A lone phenylalanine, set in a loop near a serine, marks the binding site on this target, a bacterial zinc ribbon domain-containing protein. The binder is a helical miniprotein of 66 residues.

Target sequence: MIIQNLSVLEEEHICPDCNSKMACCEAPPVHVGDGLGWGSEVLFICLNDECPTFTNGWKKVEANYGHKATYRSMQLPGSTEQNVMMVGSQMAFTGSIIDPEAMREQNARYRKEKEAIAALDNCVENKDIDSVMTLVLDESARPAGRNRAILLLSKLNDLSCIDAIRNHTFRNTEFEQKCNMVITKLLKDNFKKECPYCAELIKTQANKCMHCKADL

Starting binder: MFLERSYEELFEKMLDLLLKAYSDFEEDPDDPDLKDDLKRVLRSIKDLFNPEDIREIFEVFDRRRR

Folding the sequences together gives this model.
Amino acid sequence: MIIQNLSVLEEEHICPDCNSKMACCEAPPVHVGDGLGWGSEVLFICLNDECPTFTNGWKKVEANYGHKATYRSMQLPGSTEQNVMMVGSQMAFTGSIIDPEAMREQNARYRKEKEAIAALDNCVENKDIDSVMTLVLDESARPAGRNRAILLLSKLNDLSCIDAIRNHTFRNTEFEQKCNMVITKLLKDNFKKECPYCAELIKTQANKCMHCKADL
Amino acid sequence: MFLERSYEELFEKMLDLLLKAYSDFEEDPDDPDLKDDLKRVLRSIKDLFNPEDIREIFEVFDRRRR
């Protein structure tokens, strides 16, 4: 889940029925009613089990719908208008409480990935190896963007990527093999090989490494 | 105000979301977006329904996806 406006995480909402501080929770992916959804990625929920809205709601839901459920008070970001959420138990939304620091880190990662993906459209023309490598080395990035980045890496013909790939710990073996195949092609196309003793790039035809002085 | 509508409508919408999210996840289980979508639907079921209705949702889900 991505929150477009992180300032909502700093809003203080107080339940008008019980005066408890409301929890910032992830909005459910489903919305019942005439609306176009919640209009927000988050909701503020009163989680006080002693709130009159919660304690009285069991009878109200049974009378209206014939179901065992109750209500929690809810407010949308930027509003003090009282609303209610039907909930099935006192545990509702307790697993949906947002950790603001974790959410800020997630949003920053998502933005970096999105910017790198957008940069791929012109990366060969711009000689933009950095955007390509951002995706190749990001184990949390979506597979489609990473696979596209690998294809473009071979077209950039830039040997500077080799050390970064060799030093990176990949979590997916198949993707690592794709990266290794790109390195093999880059070395071949540039008439280079890696010294078996020091790993520096040397000419394919070299019989002595100029970096470590080893005989090949 | 947002939840003064039909409980039956909520049940069917949630079941439809669960079927869709599960089908999408099965086709590409390594996609983090599809995994997150399924987790969010499962969490919503636990948030909005009592234990008896949760059991019924999963019983209907099992029958429909076979």
């Amino acid at each position: 889940m991505i929150i477009q406006n992180l300032s909502v995480l700093e809003e203080e909402h107080i339940c008008p029925d019980c005066n408890s501080k409301m929890a910032c929770c992830e909005a459910p992916p489903v919305h019942v009613g005439d609306g176009l959804g919640w209009g927000s990625e988050v909701l503020f929920i009163c989680l006080n089990d002693e709130c009159p809205t919660f304690t009285n709601g069991w009878k109200k839901v049974e009378a209206n719908y014939g179901h065992k459920a109750t209500y929690r008070s809810m407010q949308l970001p930027g509003s003090t208008e009282q609303n209610v959420m039907m909930v099935g138990s006192q545990m509702a939304f307790t697993g949906s409480i947002i950790d603001p620091e974790a959410m800020r880190e997630q949003n920053a990662r998502y933005r970096k990935e999105k910017e790198a993906i957008a940069a791929l459209d012109n990366c060969v023309e711009n000689k933009d190896i950095d955007s390509v490598m951002t995706l190749v080395l990001d184990e949390s990035a979506r597979p489609a963007g990473r696979n596209r980045a690998i294809l473009l890496l071979s077209k950039l013909n830039d040997l500077s990527c080799i050390d970064a790939i060799r030093n990176h710990t990949f979590r997916n073996t198949e993707f690592e093999q794709k990266c290794n195949m790109v390195i093999t092609k880059l070395l071949k196309d540039n008439f280079k090989k890696e010294c078996p003793y020091c790993a520096e790039l040397i000419k394919t035809q070299a019989n002595k490494c100029m970096h470590c002085k080893a005989d090949l | 105000m947002f939840l003064e509508r039909s409980y039956e409508e909520l049940f069917e919408k949630m079941l439809d979301l669960l079927l869709k999210a599960y089908s999408d996840f099965e086709e590409d289980p390594d996609d983090p977006d599809l995994k997150d979508d399924l987790k969010r639907v499962l969490r919503s079921i636990k948030d909005l329904f009592n234990p008896e209705d949760i059991r019924e949702i999963f019983e209907v889900f099992d029958r429909r996806r076979r």

Every structure and effect on binding described here is predicted by computation, not measured. Mutations are always in the binder, and the residues they contact belong to the target. Each candidate is built on, and compared with, the best design so far.

## Candidate 1

Binder Tyr7, in helix 1, rests against target His67 and Met86, Val41 grazes Pro29, and Asp53, in helix 3, has no steady partner. What do Y7H, V41T and D53E do?

Prediction: Computed binding goes up, and all three mutations are kept. His7 retains both partners, His7 and Glu53 each hydrogen-bond to target His67, and Thr41 makes no steady contact. Glutamate's extra reach may help, though no mutation is tested alone.

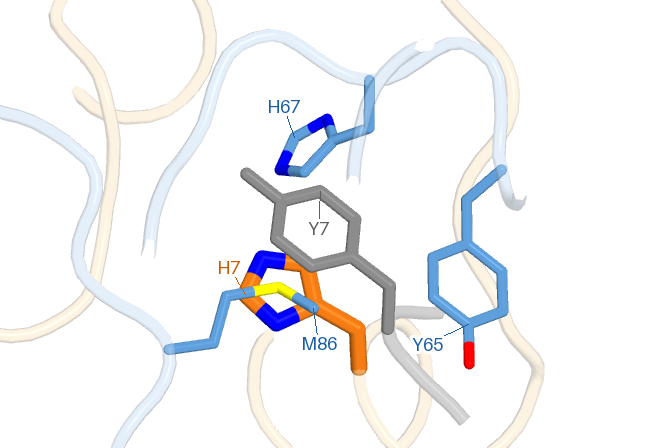
Y7H near target Tyr65, His67 and Met86, with the old side chain gray, the new one orange and target residues blue. Throughout, dashed lines are the polar contacts of just the one model drawn; only those that persist from model to model count as bonds in the text.

## Candidate 2

Binder Lys13, in helix 1, touches target Val30 and hydrogen-bonds to the His31 backbone. In the binder's loops, Met1 lacks a steady partner and Phe49 brushes Gly88. How do M1R, K13F and F49T fare?

Prediction: They are predicted to be very damaging. The binder shifts, and its Leu10 loses target Val30 and His31. Phe13 still meets Val30, but its ring cannot replace lysine's hydrogen bond, which may contribute.

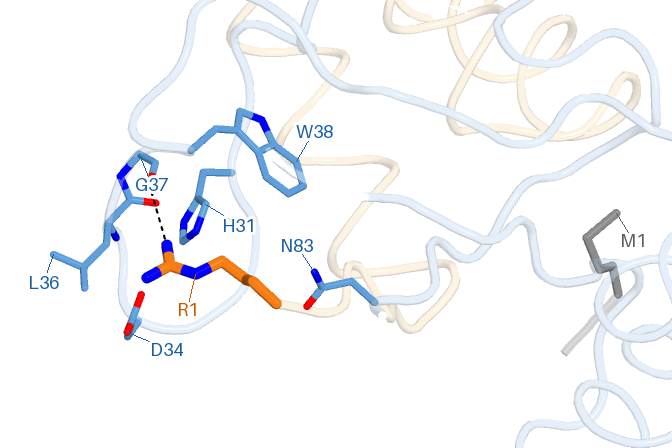
M1R, with the old binder laid onto the new pose, near target Asp34, Trp38 and Asn83.

## Candidate 3

Binder Leu10 lies against target Val30, His31 and Val32. Asp47, in helix 2, touches the site's phenylalanine, Phe93, and hydrogen-bonds to its backbone and to Ser96. What follows from L10W and D47L?

Prediction: Computed binding falls sharply, and no reliable bound arrangement emerges. Leucine cannot make aspartate's side-chain hydrogen bonds, and tryptophan may be too bulky; either could be responsible.

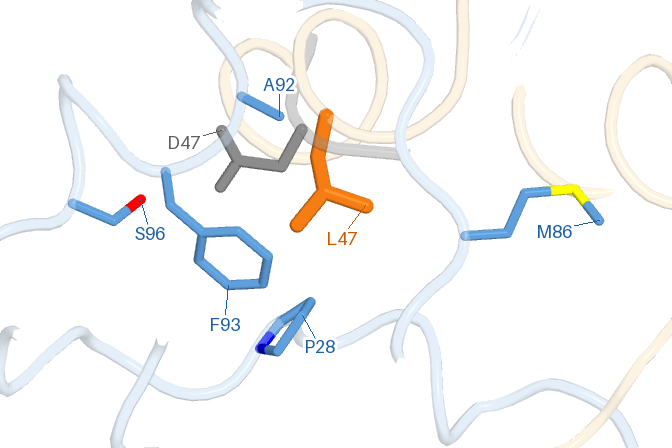
D47L near target Ala92, Phe93 and Ser96.

## Candidate 4

In the binder's opening loop, Leu3 has no steady contact and Glu4 leans on target Tyr65, while Asp47 still bonds to Phe93 and Ser96. What about L3S, E4S and D47H?

Prediction: This is expected to be a far weaker binder, and its placement is uncertain. Histidine can hydrogen-bond, but its ring may not fit where aspartate does. The loop mutations could also matter.

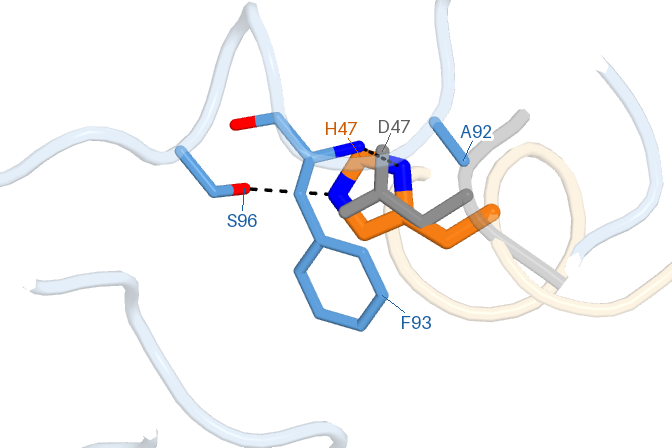
D47H beside target Ala92, Phe93 and Ser96.

## Candidate 5

Binder Arg40, in helix 2, touches target Met1 and forms a salt bridge with Glu26. Asn50, in the following loop, hydrogen-bonds to the Lys68 backbone and meets Gly88. What is the effect of R40I and N50Q?

Prediction: Computed binding drops steeply. Ile40 reaches target Pro29, and Gln50 bonds to the Lys68 and Gly88 backbones, but the binder shifts and sheds contacts with Tyr65, Val30 and Val32. These losses and the missing salt bridge probably outweigh the gains.

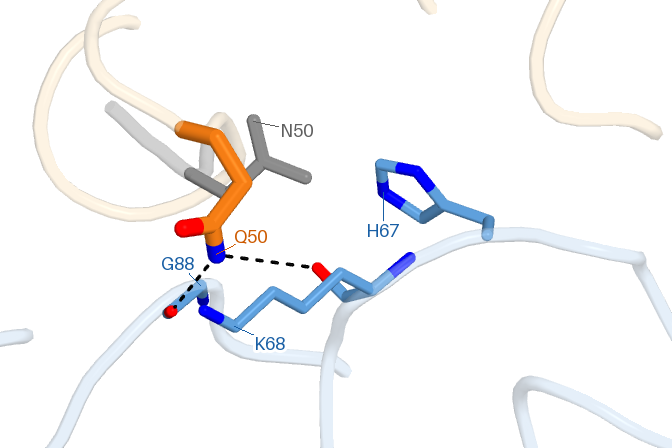
N50Q near target His67, Lys68 and Gly88.

## Candidate 6

Binder Glu4 contacts target Tyr65, while Asp37, in helix 2, has no steady partner. How does the design respond to E4P and D37M?

Prediction: The pair is predicted to be advantageous and is carried forward. Pro4 sits against target Tyr65 and Met86, and Met37 against Pro29, although binder Leu10 loses Val30 and His31. Both mutations replace a charge with a nonpolar side chain, which plausibly suits these hydrophobic partners.

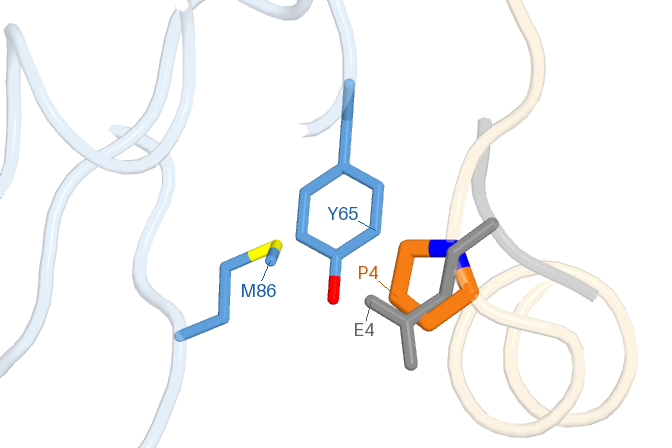
E4P beside target Tyr65 and Met86.

## Candidate 7

Binder Glu9, in helix 1, only skims target Val32 and Gly33, and Asp47 holds its bonds to Phe93 and Ser96. What do E9L and D47N bring?

Prediction: A stronger binder is expected, and this becomes the best design so far. Leu9 settles against target Leu36 and Asn47 preserves aspartate's contacts, though some packing elsewhere is lost. Position 47 apparently needs no charge; the gain could come from either mutation.

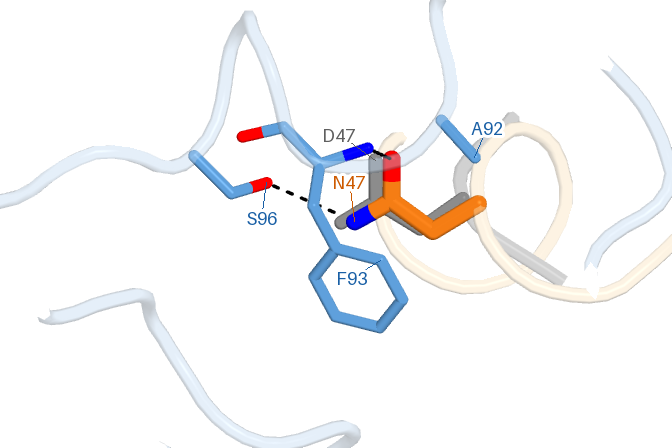
D47N with target Ala92, Phe93 and Ser96.

## Candidate 8

Binder Met1 grazes target Tyr65 and Gly66, Phe2 grazes Tyr65, and Ser6 scarcely reaches Leu36. What happens with M1G, F2P and S6E?

Prediction: Computed binding is about level, and the mutations are not kept. Gly1 gains a backbone hydrogen bond to target Asn64, while Pro2 and Glu6 stay peripheral, suggesting that the replaced side chains contribute little.

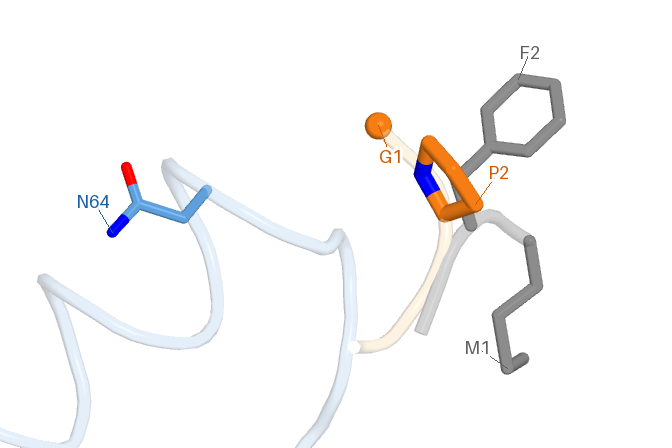
M1G and F2P near target Asn64, with the old binder laid onto the new pose.

## Candidate 9

Binder His7 touches target Met86, Asn50 bonds to the Lys68 backbone, and Glu53 bonds to His67. How do H7V, N50D and E53Q fare?

Prediction: The set is predicted to be severely damaging, leaving no dependable pose. Valine shortens one side chain, and the swaps between acid and amide alter charge and hydrogen-bond donors. Any of these might disrupt the patch.

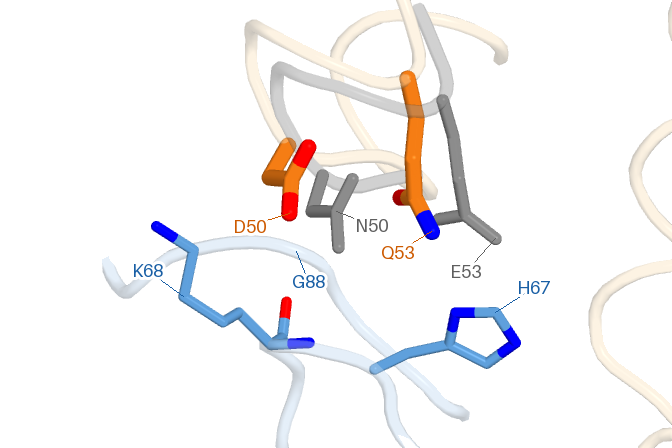
N50D and E53Q near target His67, Lys68 and Gly88.

## Candidate 10

In helix 2, binder Asp36 hydrogen-bonds to the backbone of target Met1, and Ser44 nestles against Pro28. What comes of D36Y and S44Y?

Prediction: Computed binding goes far down, and the binder cannot be placed with confidence. Tyrosine may crowd the target loop where serine fits, though removing Asp36 could also be costly.

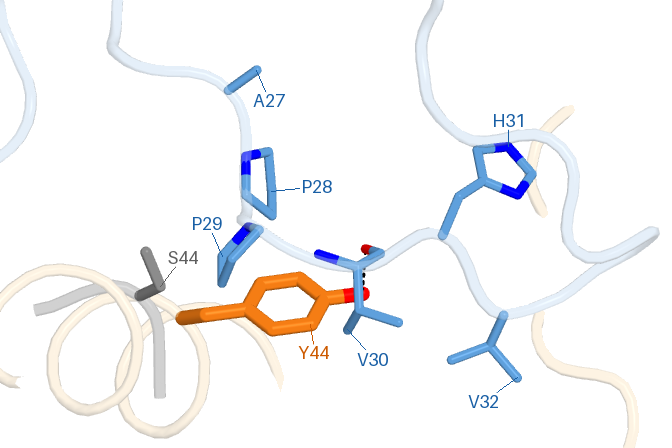
S44Y beside the target stretch from Ala27 to Val32.

## Candidate 11

Binder Phe2 brushes target Tyr65, Lys13 now lies on Leu36, and Leu48, in helix 2, meets Pro28. What do F2Y, K13R and L48H change?

Prediction: They are predicted to be tolerated, with little net change, and are not adopted. Tyr2 stays marginal, His48 keeps Pro28, and Arg13 touches Val30 and bonds to the His31 backbone. Gains around target Val30 and Val32 seem to offset losses at Leu36, Pro29 and Met86.

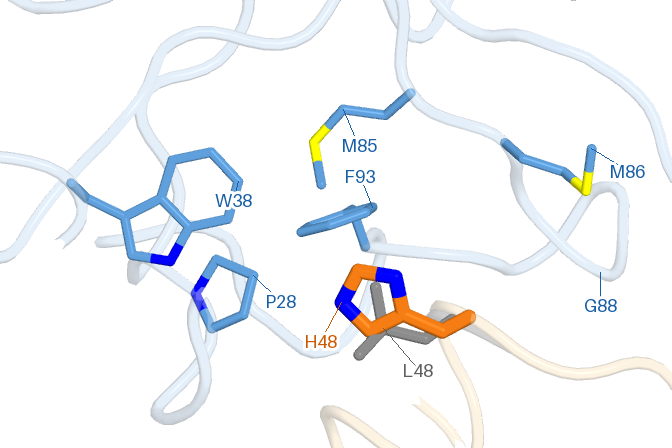
L48H among target Pro28, Trp38, Met86 and Phe93.

## Candidate 12

Binder Met1 only skims the target, while Leu3 now rests against Tyr65 and His67. What results from M1G and L3S?

Prediction: This candidate is expected to be a weaker binder. Gly1 grazes target Asn83, Ser3 has no steady contact, and binder Pro4 loses Met86. Since M1G also appears in the tolerated candidate 8, losing leucine's packing is the likelier cause.

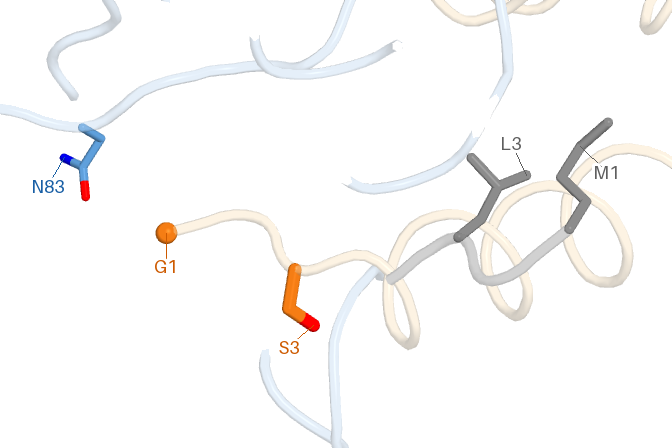
M1G and L3S near target Asn83, with the old binder laid onto the new pose.

## Candidate 13

Binder Phe2 lightly touches target Tyr65, and Ala21, in helix 1, has no steady partner. How do F2P and A21S affect the design?

Prediction: Computed binding hardly moves, so neither is kept. Binder Met1 gains a backbone bond to target Asn64 and Leu3 reaches Met86, but both mutated positions remain peripheral, which probably explains the outcome.

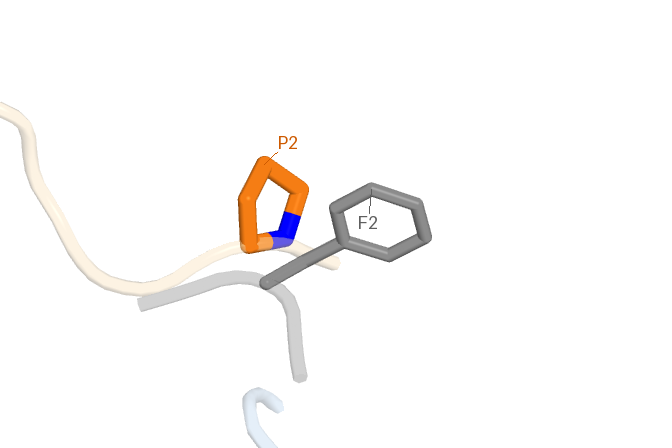
F2P, with no target residue close enough to be drawn.

## Candidate 14

Binder Leu10 contacts target Leu36, and Arg43, in helix 2, forms a salt bridge with Glu26. What follows from L10A and R43N?

Prediction: Computed binding goes down. Ala10 makes no steady contact, Asn43 merely brushes Gly95 and Ser96, and binder Leu9 also loses Leu36. Both the lost packing and the lost charge pair are plausible causes.

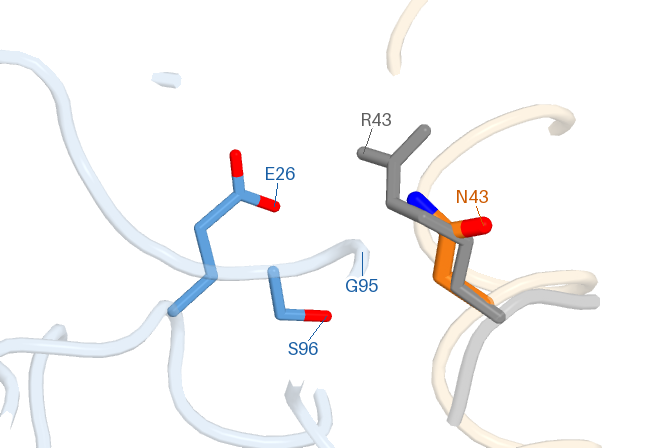
R43N near target Glu26, Gly95 and Ser96.

## Candidate 15

Binder Ser6, in helix 1, grazes target Leu36, and loop residue Phe49 grazes Gly88. What do S6M and F49V do?

Prediction: A much weaker binder is expected. Met6 reaches target Tyr65 and Val49 still grazes Gly88, while binder Leu3 loses His67, and Pro4 and His7 lose Met86. The contacts do not fully explain so large a drop. Phe49, also replaced in candidate 2, may support the binder's own fold.

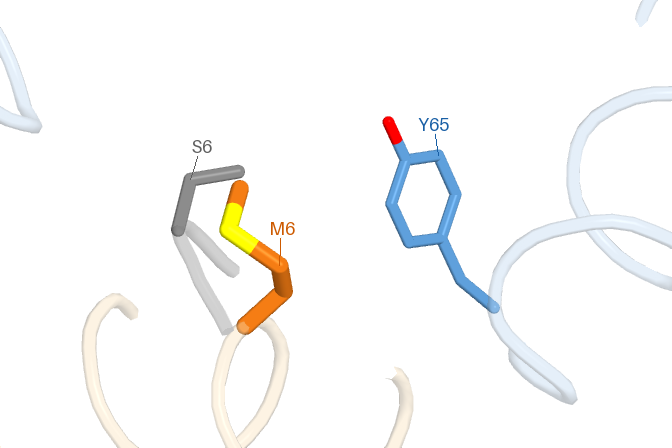
S6M near target Tyr65, with the old binder laid onto the new pose.

## What the target wants

The best design overall is candidate 7, carrying E4P, Y7H, E9L, D37M, V41T, D47N and D53E. Its computed binding is far above that of the start, and its interface is confidently predicted.

Final binder: MFLPRSHELLFEKMLDLLLKAYSDFEEDPDDPDLKDMLKRTLRSIKNLFNPEEIREIFEVFDRRRR

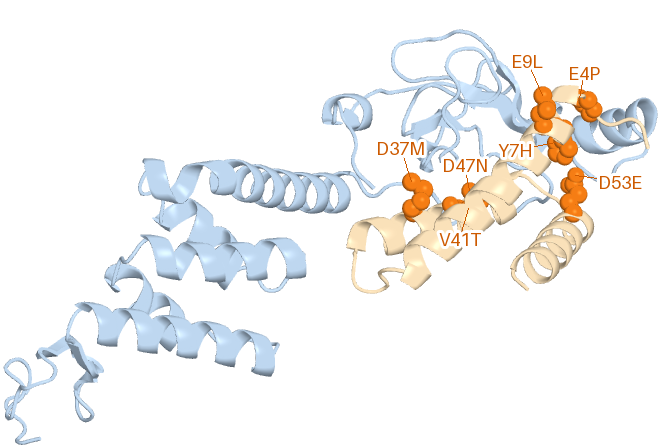
The final complex, with the target pale blue, the binder pale orange and side chains that differ from the start as orange spheres.

The predictions favor a compact hydrogen-bonding side chain, asparagine or aspartate, at binder position 47, facing target Phe93 and Ser96. Other polar links in the favored design join binder Arg43 to target Glu26, Asp33 to Arg142, Glu53 to His67, and Asp36 and Asn50 to the backbones of Met1 and Lys68, respectively.

They also favor nonpolar packing: binder Leu3 and Pro4 around target Tyr65, Pro4 and the His7 ring on Met86, Leu9 and Leu10 on Leu36, and Met37 on Pro29. Binder position 2 accepts varied side chains.

The predictions argue against leucine or histidine at binder position 47, a bulky ring at 44, small residues at 3 and 10, and replacing Arg40, Arg43, Phe49 or Asn50. Because every candidate combines mutations, each of these preferences remains an inference.